# Side-chain swaps in a minibinder for an OST-HTH/LOTUS domain

The target is an OST-HTH/LOTUS domain-containing protein from Actinomycetes.

Target sequence: MGITEKPDPRRSAAELKQDTGLVTLLRSAVDATSDEDGWAPLAAVGNIILKRRPDFDARNYGYPKLSGLIEATTLFQVDRCSVGAGKPAVVYVLDDRQRTEPGLRAGQ

Starting minibinder: SAANVRRFVRSALKLARLFPDLRRQLAPTIREYRRRGGRVDEALLDQFEDVMMDFFAPFWPENQ

Predicted structure:
């Protein structure tokens, strides 16, 4: 007698980071859409991902939204910015390799 | 906040250079932005926001 279940298909951070194709896809999309500070609007990242891989779907990794998948990789910072009253926040993502330690940006 | 507005407008301007369809949809808004010398009031911000949300609707977090 076995327990039949539909396990949550959510990939762990370690499993996501080992998927080099996913990591490359995410990082290149962020790089293509980032501003000079390295921050990219998530919606533009998603647009580029689908142009490059039309069968991409965050749900295949167990995440209902791209923002959740990106957060789960732990490779990016996510910043949700309120821009206007009554409007949804704009979600920005930053590749953690672009992250500057406090003080380093100002000194260089 | 004012910093968030500047960040958003800068992003929109850069993305207009990357996406020709966005450039077309934002063109009147960018023209007015430039005519005002880069000043952004609430009405102009709303125009930027509305175009950006419409263009990127499939990936806007609240729509998916």
């Amino acid at each position: 007698m076995g327990i039949t279940e539909k396990p949550d298909p959510r990939r762990s951070a370690a499993e996501l980071k080992q998927d080099t194709g996913l990591v490359t896809l995410l990082r290149s999309a962020v790089d293509a859409t980032s501003d000079e500070d390295g921050w990219a609007p998530l919606a533009a990242v998603g647009n580029i991902i689908l142009k490059r891989r039309p069968d991409f779907d965050a749900r295949n990794y167990g995440y209902p939204k791209l923002s959740g998948l990106i957060e789960a990789t732990t490779l990016f910072q996510v910043d949700r910015c309120s821009v206007g009253a009554g409007k949804p926040a704009v979600v920005y993502v930053l590749d953690d390799r672009q992250r500057t330690e406090p003080g380093l940006r100002a000194g260089q | 906040s004012a910093a968030n507005v500047r960040r958003f407008v800068r992003s929109a301007l850069k993305l207009a250079r990357l996406f020709p369809d966005l450039r077309r949809q934002l063109a009147p808004t960018i023209r007015e932005y430039r005519r005002r010398g880069g000043r952004v009031d609430e009405a102009l911000l709303d125009q930027f926001e509305d175009v950006m949300m419409d263009f990127f609707a499939p990936f806007w977090p609240e729509n998916q």

All structures and binding effects here are computed estimates that only experiments could confirm.

## Trial 1: Asn4Tyr and Lys14Ile

What happens when the binder's first helix receives Asn4Tyr and Lys14Ile? The pair is predicted to strengthen binding. Asn4 lies against target Cys81 and hydrogen-bonds to the Ser82 backbone; tyrosine gives up that bond but also reaches the target's Val83 and Val90. Ile14 trades lysine's backbone bond and packing at target Ser34 for contact with Asp35. Covering nonpolar surface may be the benefit, though neither swap is tested alone. This becomes the parent sequence, the best so far, against which new swaps are judged.

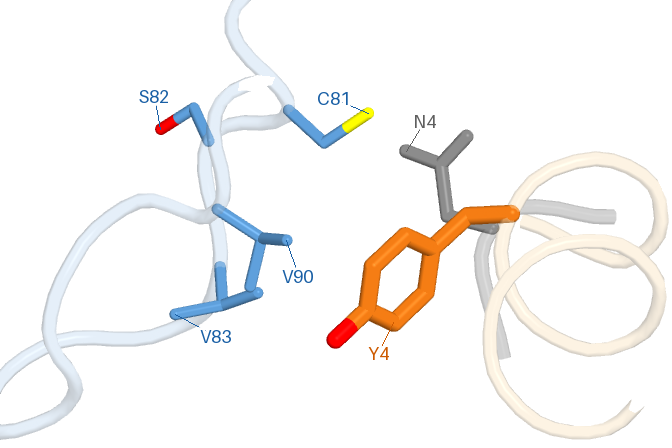
Asn4Tyr beside target Cys81, Ser82, Val83 and Val90, with the old side chain gray, the new one orange and target residues blue. In every panel, a dashed line is a polar contact in that particular model; the text counts only contacts that most of the models share.

## Trial 2: Phe56Leu and Glu62Lys

How do Phe56Leu and Glu62Lys fare in the third helix? Binding is far less likely, by the model, which finds no reliable placement for the binder. In the parent, Phe56 covers target Ala43, Ala44 and Asn47, and Glu62 touches target Lys65. Leucine may underfill that patch, or the new lysine may repel Lys65. Both are dropped.

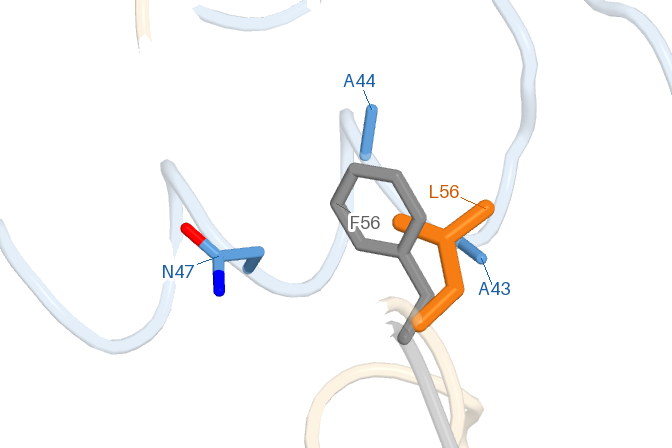
Phe56Leu, overlaid on the parent's pose, near target Ala43, Ala44 and Asn47.

## Trial 3: Arg10Pro and Phe59Leu

What about Arg10Pro in the first helix with Phe59Leu in the third? They are expected to hurt badly, leaving the docking uncertain, so the parent stays. Arg10 forms salt bridges with the target's acidic loop, Asp35, Glu36 and Asp37, while Phe59 rests on target Asn47 and Leu50. Proline removes the charge and tends to break helices, making it a plausible but unproven culprit.

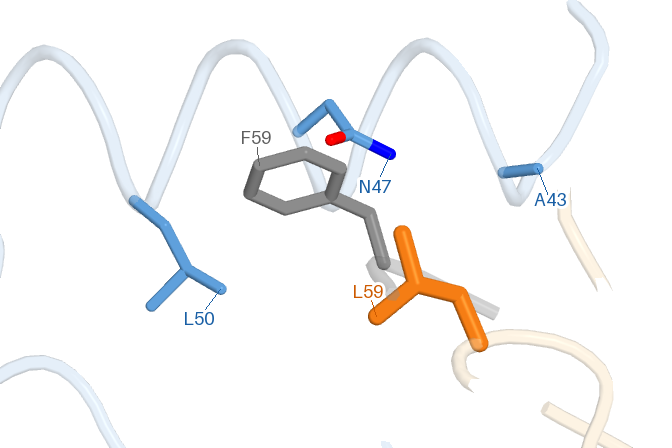
Phe59Leu with target Ala43, Asn47 and Leu50.

## Trial 4: Tyr4His and Gln64Gly

What follows from Tyr4His, plus Gln64Gly at the binder's tail? This combination is predicted to weaken binding and is set aside. Histidine behaves like the original asparagine, touching target Cys81 and bonding to the Ser82 backbone, but misses Val83 and Val90. Neither residue at binder position 64 holds a lasting contact, so the smaller, more polar ring is the likelier cause.

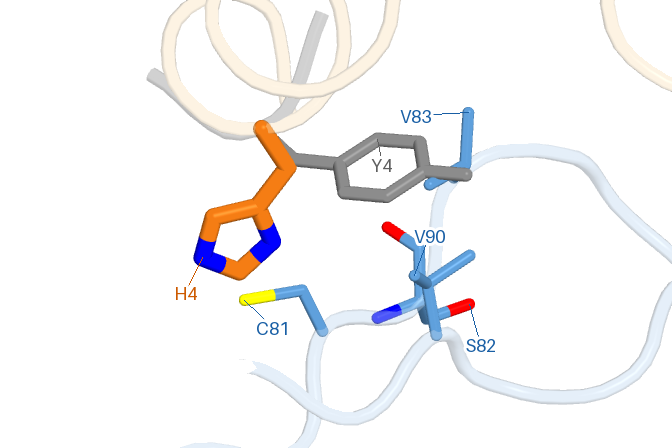
Tyr4His among target Cys81, Ser82, Val83 and Val90.

## Trial 5: Phe8Trp and Phe59Ala

Where do Phe8Trp and Phe59Ala lead? The model makes binding much less likely and settles on no dependable arrangement. Tryptophan may crowd the spot where Phe8 meets target Val90, and alanine is probably too short to replace Phe59 against target Asn47 and Leu50. Either could be responsible, and neither is kept.

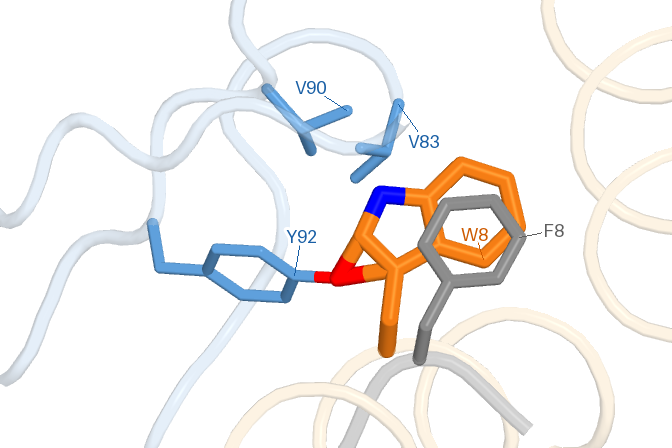
Phe8Trp near target Val83, Val90 and Tyr92.

## Trial 6: Arg7Gln and Leu18Ile

How does the first helix respond to Arg7Gln and Leu18Ile? Predicted binding weakens sharply, and the parent stands. Arg7 lies against target Trp39 and Tyr92 and pairs with Asp79. Neutral glutamine keeps Tyr92 and meets target Ala106, but loses Trp39 and the salt bridge. Binder position 18 only grazes the target with either side chain, which points toward the missing arginine.

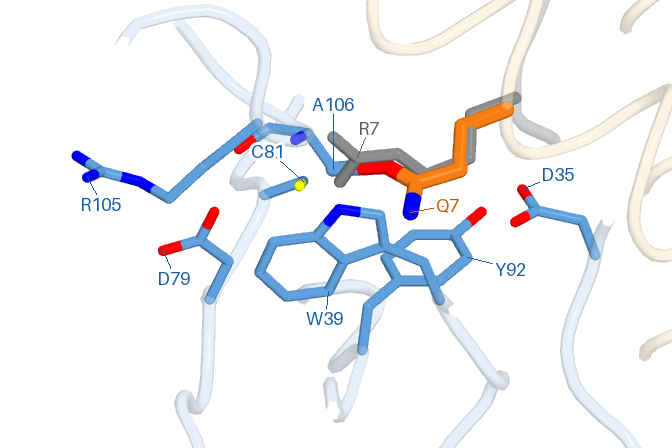
Arg7Gln with nearby target residues, including Trp39, Asp79, Tyr92 and Ala106.

## Trial 7: Phe8Leu

What does Phe8Leu do on its own? It is expected to hurt a great deal and is discarded. Phe8 sits against Val90 on a target strand, whereas leucine merely brushes target Tyr92. Being nonpolar is apparently not enough here; the ring's reach and shape seem to matter.

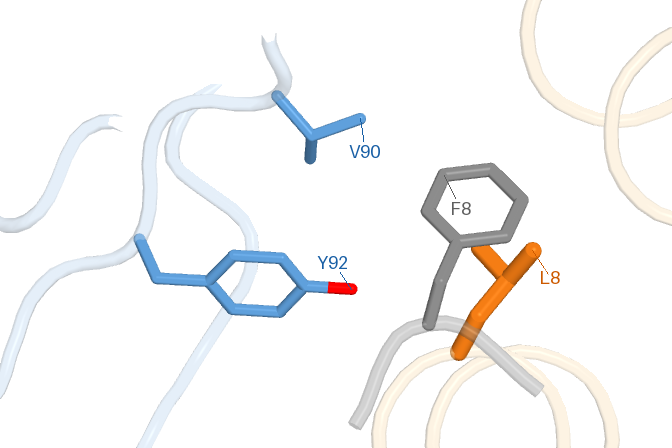
Phe8Leu beside target Val90 and Tyr92.

## Trial 8: Phe56Tyr

What difference does the added hydroxyl of Phe56Tyr make? The variant is less likely to bind, by the model, so phenylalanine stays. Tyrosine keeps target Ala43 but exchanges Ala44 and Asn47 for Pro41 and Val90. Binder Phe59 also loses target Leu50, and binder Trp60 loses Ala43. Accommodating the hydroxyl seems to unsettle the neighboring rings.

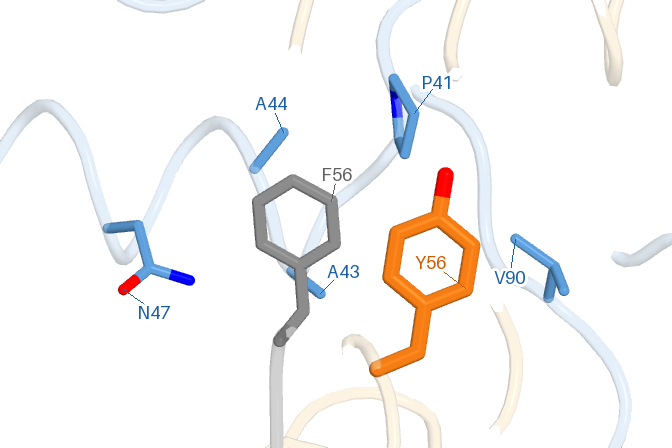
Phe56Tyr among target Pro41, Ala43, Ala44, Asn47 and Val90.

## Trial 9: Trp60Ile

And Trp60Ile, in the third helix? The swap is predicted to weaken binding severely, with no trustworthy docking, and is rejected. Trp60 covers Ala43 on a target helix. So small a residue leaves room for a broad ring, a space that compact, branched isoleucine probably cannot fill.

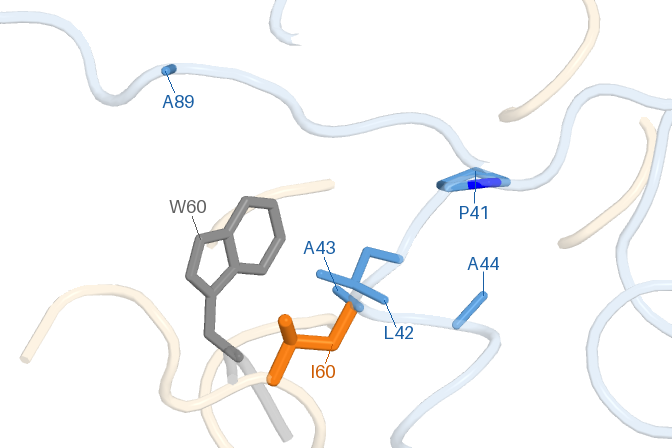
Trp60Ile, overlaid on the parent's pose, near target Pro41, Leu42, Ala43, Ala44 and Ala89.

## Trial 10: Arg7Trp and Pro61Val

What comes of pairing Arg7Trp with Pro61Val? Binding becomes far less likely in the model, which cannot place the binder with confidence. Tryptophan cannot reproduce Arg7's salt bridge to target Asp79, echoing the glutamine trial. However, replacing Pro61, which touches target Leu42, could also reshape the end of the third helix. The parent is unchanged.

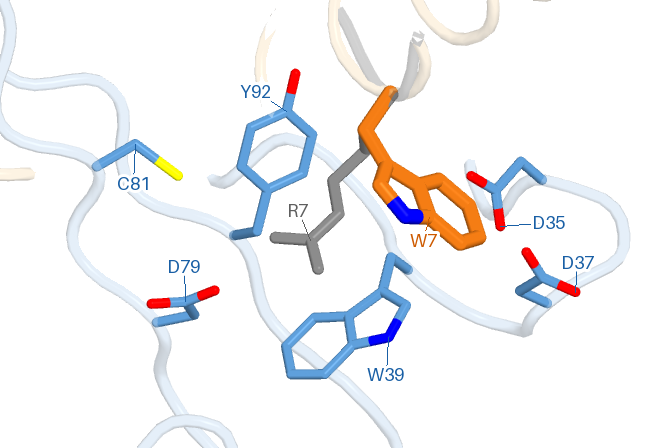
Arg7Trp, overlaid on the parent's pose, near target residues including Trp39, Asp79 and Tyr92.

## Trial 11: Gln25Arg and Phe59Gln

How do Gln25Arg in the second helix and Phe59Gln in the third perform? They are expected to help, and both enter the parent sequence. Gln59 gives up phenylalanine's contact with target Leu50, but nestles against Ala43, Gly46 and Asn47 and hydrogen-bonds to Asn47. Binder position 25 has no persistent contact before or after. The new bond is therefore the likelier explanation, although the arginine could contribute indirectly.

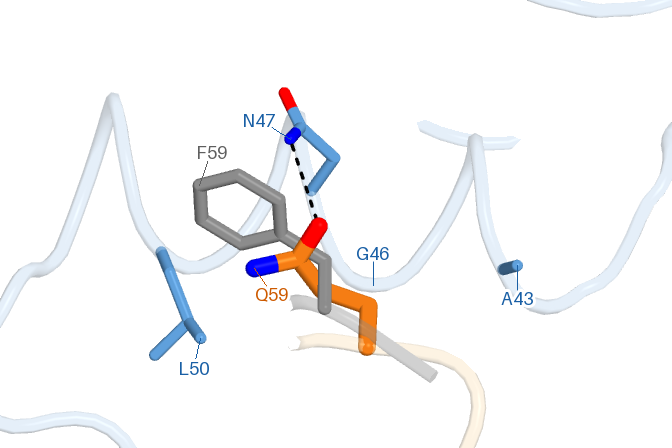
Phe59Gln with target Ala43, Gly46, Asn47 and Leu50.

## Trial 12: Glu62Leu

What is the effect of Glu62Leu, near the binder's end? Binding is predicted to weaken greatly, and no convincing complex emerges. In the current parent, Glu62 hydrogen-bonds to the backbone of target Leu66. A leucine side chain cannot accept that bond, which may explain the loss. Glutamate stays.

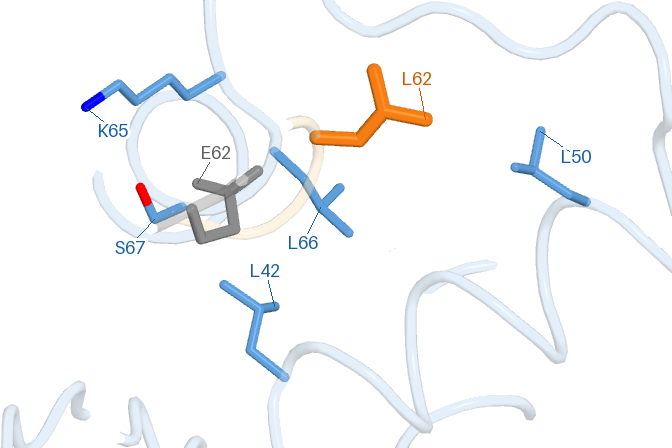
Glu62Leu, overlaid on the parent's pose, near target Leu42, Leu50, Lys65, Leu66 and Ser67.

## Trial 13: Gln59Asn

What if Gln59Asn shortens that side chain by one carbon? The model rates binding as much less likely, so glutamine remains. Asparagine only skims target Asn47 and Leu50, losing the hydrogen bond and the fit against Ala43 and Gly46. The amide evidently needs enough reach to meet its partner.

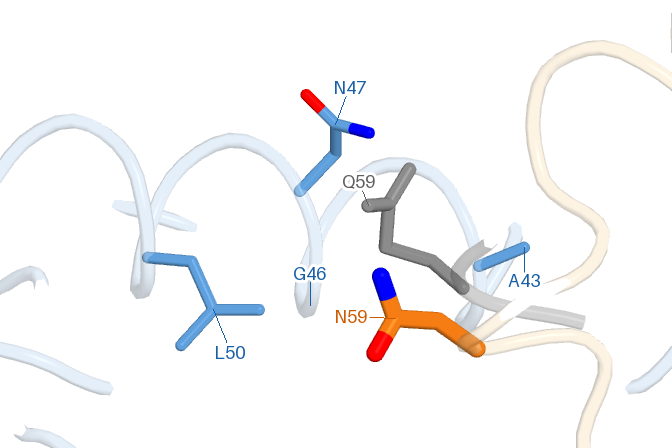
Gln59Asn beside target Ala43, Gly46, Asn47 and Leu50.

## Trial 14: Gln59Phe and Glu62Gly

How does Gln59Phe fare alongside Glu62Gly? Together they are expected to hurt considerably, and neither is retained. Phenylalanine covers target Ala43, Gly46, Asn47 and Leu50 without bonding to Asn47, while glycine forfeits the bond to target Leu66. Earlier parents tolerate Phe59, so losing glutamate may account for much of the drop.

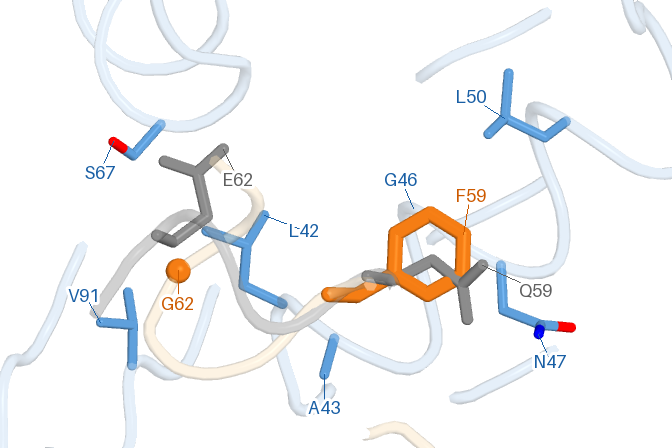
Gln59Phe and Glu62Gly with target residues including Ala43, Gly46, Asn47, Leu50 and Ser67.

## Trial 15: Glu62Ile

What does Glu62Ile bring? Predicted binding is much weaker, and the parent holds. Isoleucine bonds to target Leu66 through its own backbone, and binder Gln64 gains a backbone bond to target Ser67. The contacts alone do not explain so large a loss, but every variant lacking Glu62 fares poorly, suggesting that its acidic side chain matters.

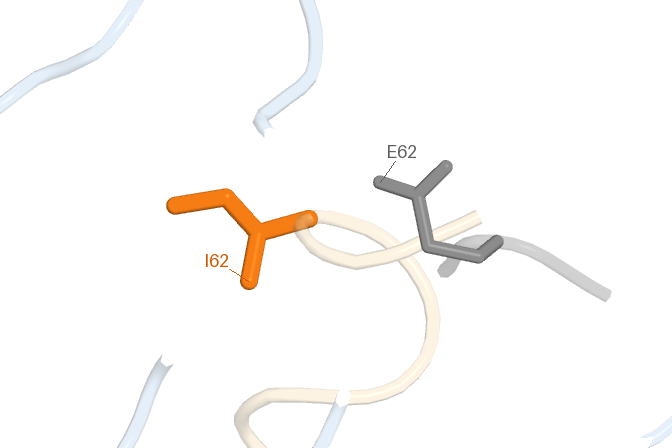
Glu62Ile, with the earlier binder overlaid on the new pose and no target residue near enough to draw.

## Trial 16: Glu49Leu

What happens with Glu49Leu in the third helix? It is predicted to strengthen binding and is carried forward. Glutamate's salt bridge to target Lys87 gives way to leucine packing against Val83 and Lys87. Burying nonpolar surface plausibly outweighs an exposed charge pair. Elsewhere, binder Ser1 gains a backbone bond to target Ser82, and binder Tyr4 leaves the target's valines to touch Ser82 and hydrogen-bond to Asp79.

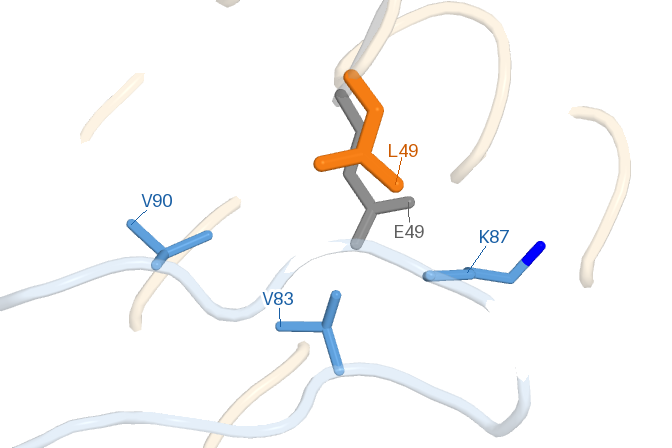
Glu49Leu near target Val83, Lys87 and Val90.

## What the target wants from a binder

The best design carries Asn4Tyr, Lys14Ile, Gln25Arg, Glu49Leu and Phe59Gln. By the model, it is far more likely to bind than the start, and its interface is confidently placed.

Final sequence: SAAYVRRFVRSALILARLFPDLRRRLAPTIREYRRRGGRVDEALLDQFLDVMMDFFAPQWPENQ

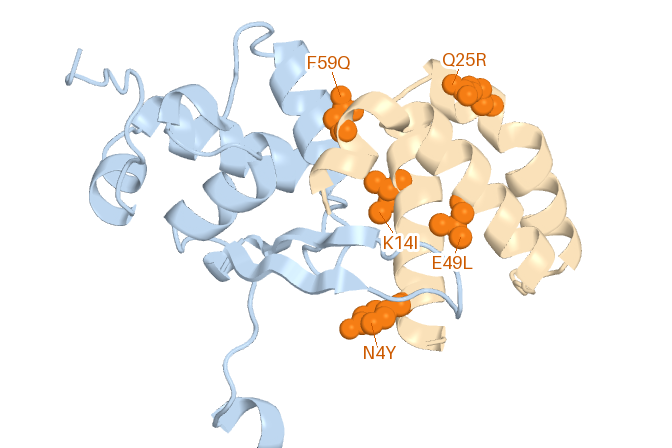
The final complex, with the target pale blue, the binder pale orange and side chains that differ from the start as orange spheres.

On the binder's first helix, the predictions favor tyrosine at position 4 beside target Cys81 and phenylalanine at 8 against Val90. They also favor keeping Arg7 for target Asp79 and Arg10 for the acidic loop, although those arginines are only replaced in paired swaps.

On the third helix, they favor leucine at 49 against target Val83 and Lys87, phenylalanine at 56 and tryptophan at 60 over Ala43, glutamine at 59 to reach Asn47, and glutamate at 62, despite its lack of a steady contact in the final model.

The predictions argue against exchanging the rings at binder positions 8, 56 and 60 for aliphatic side chains, adding a hydroxyl at 56, shortening Gln59, or removing the charges at 7, 10 and 62.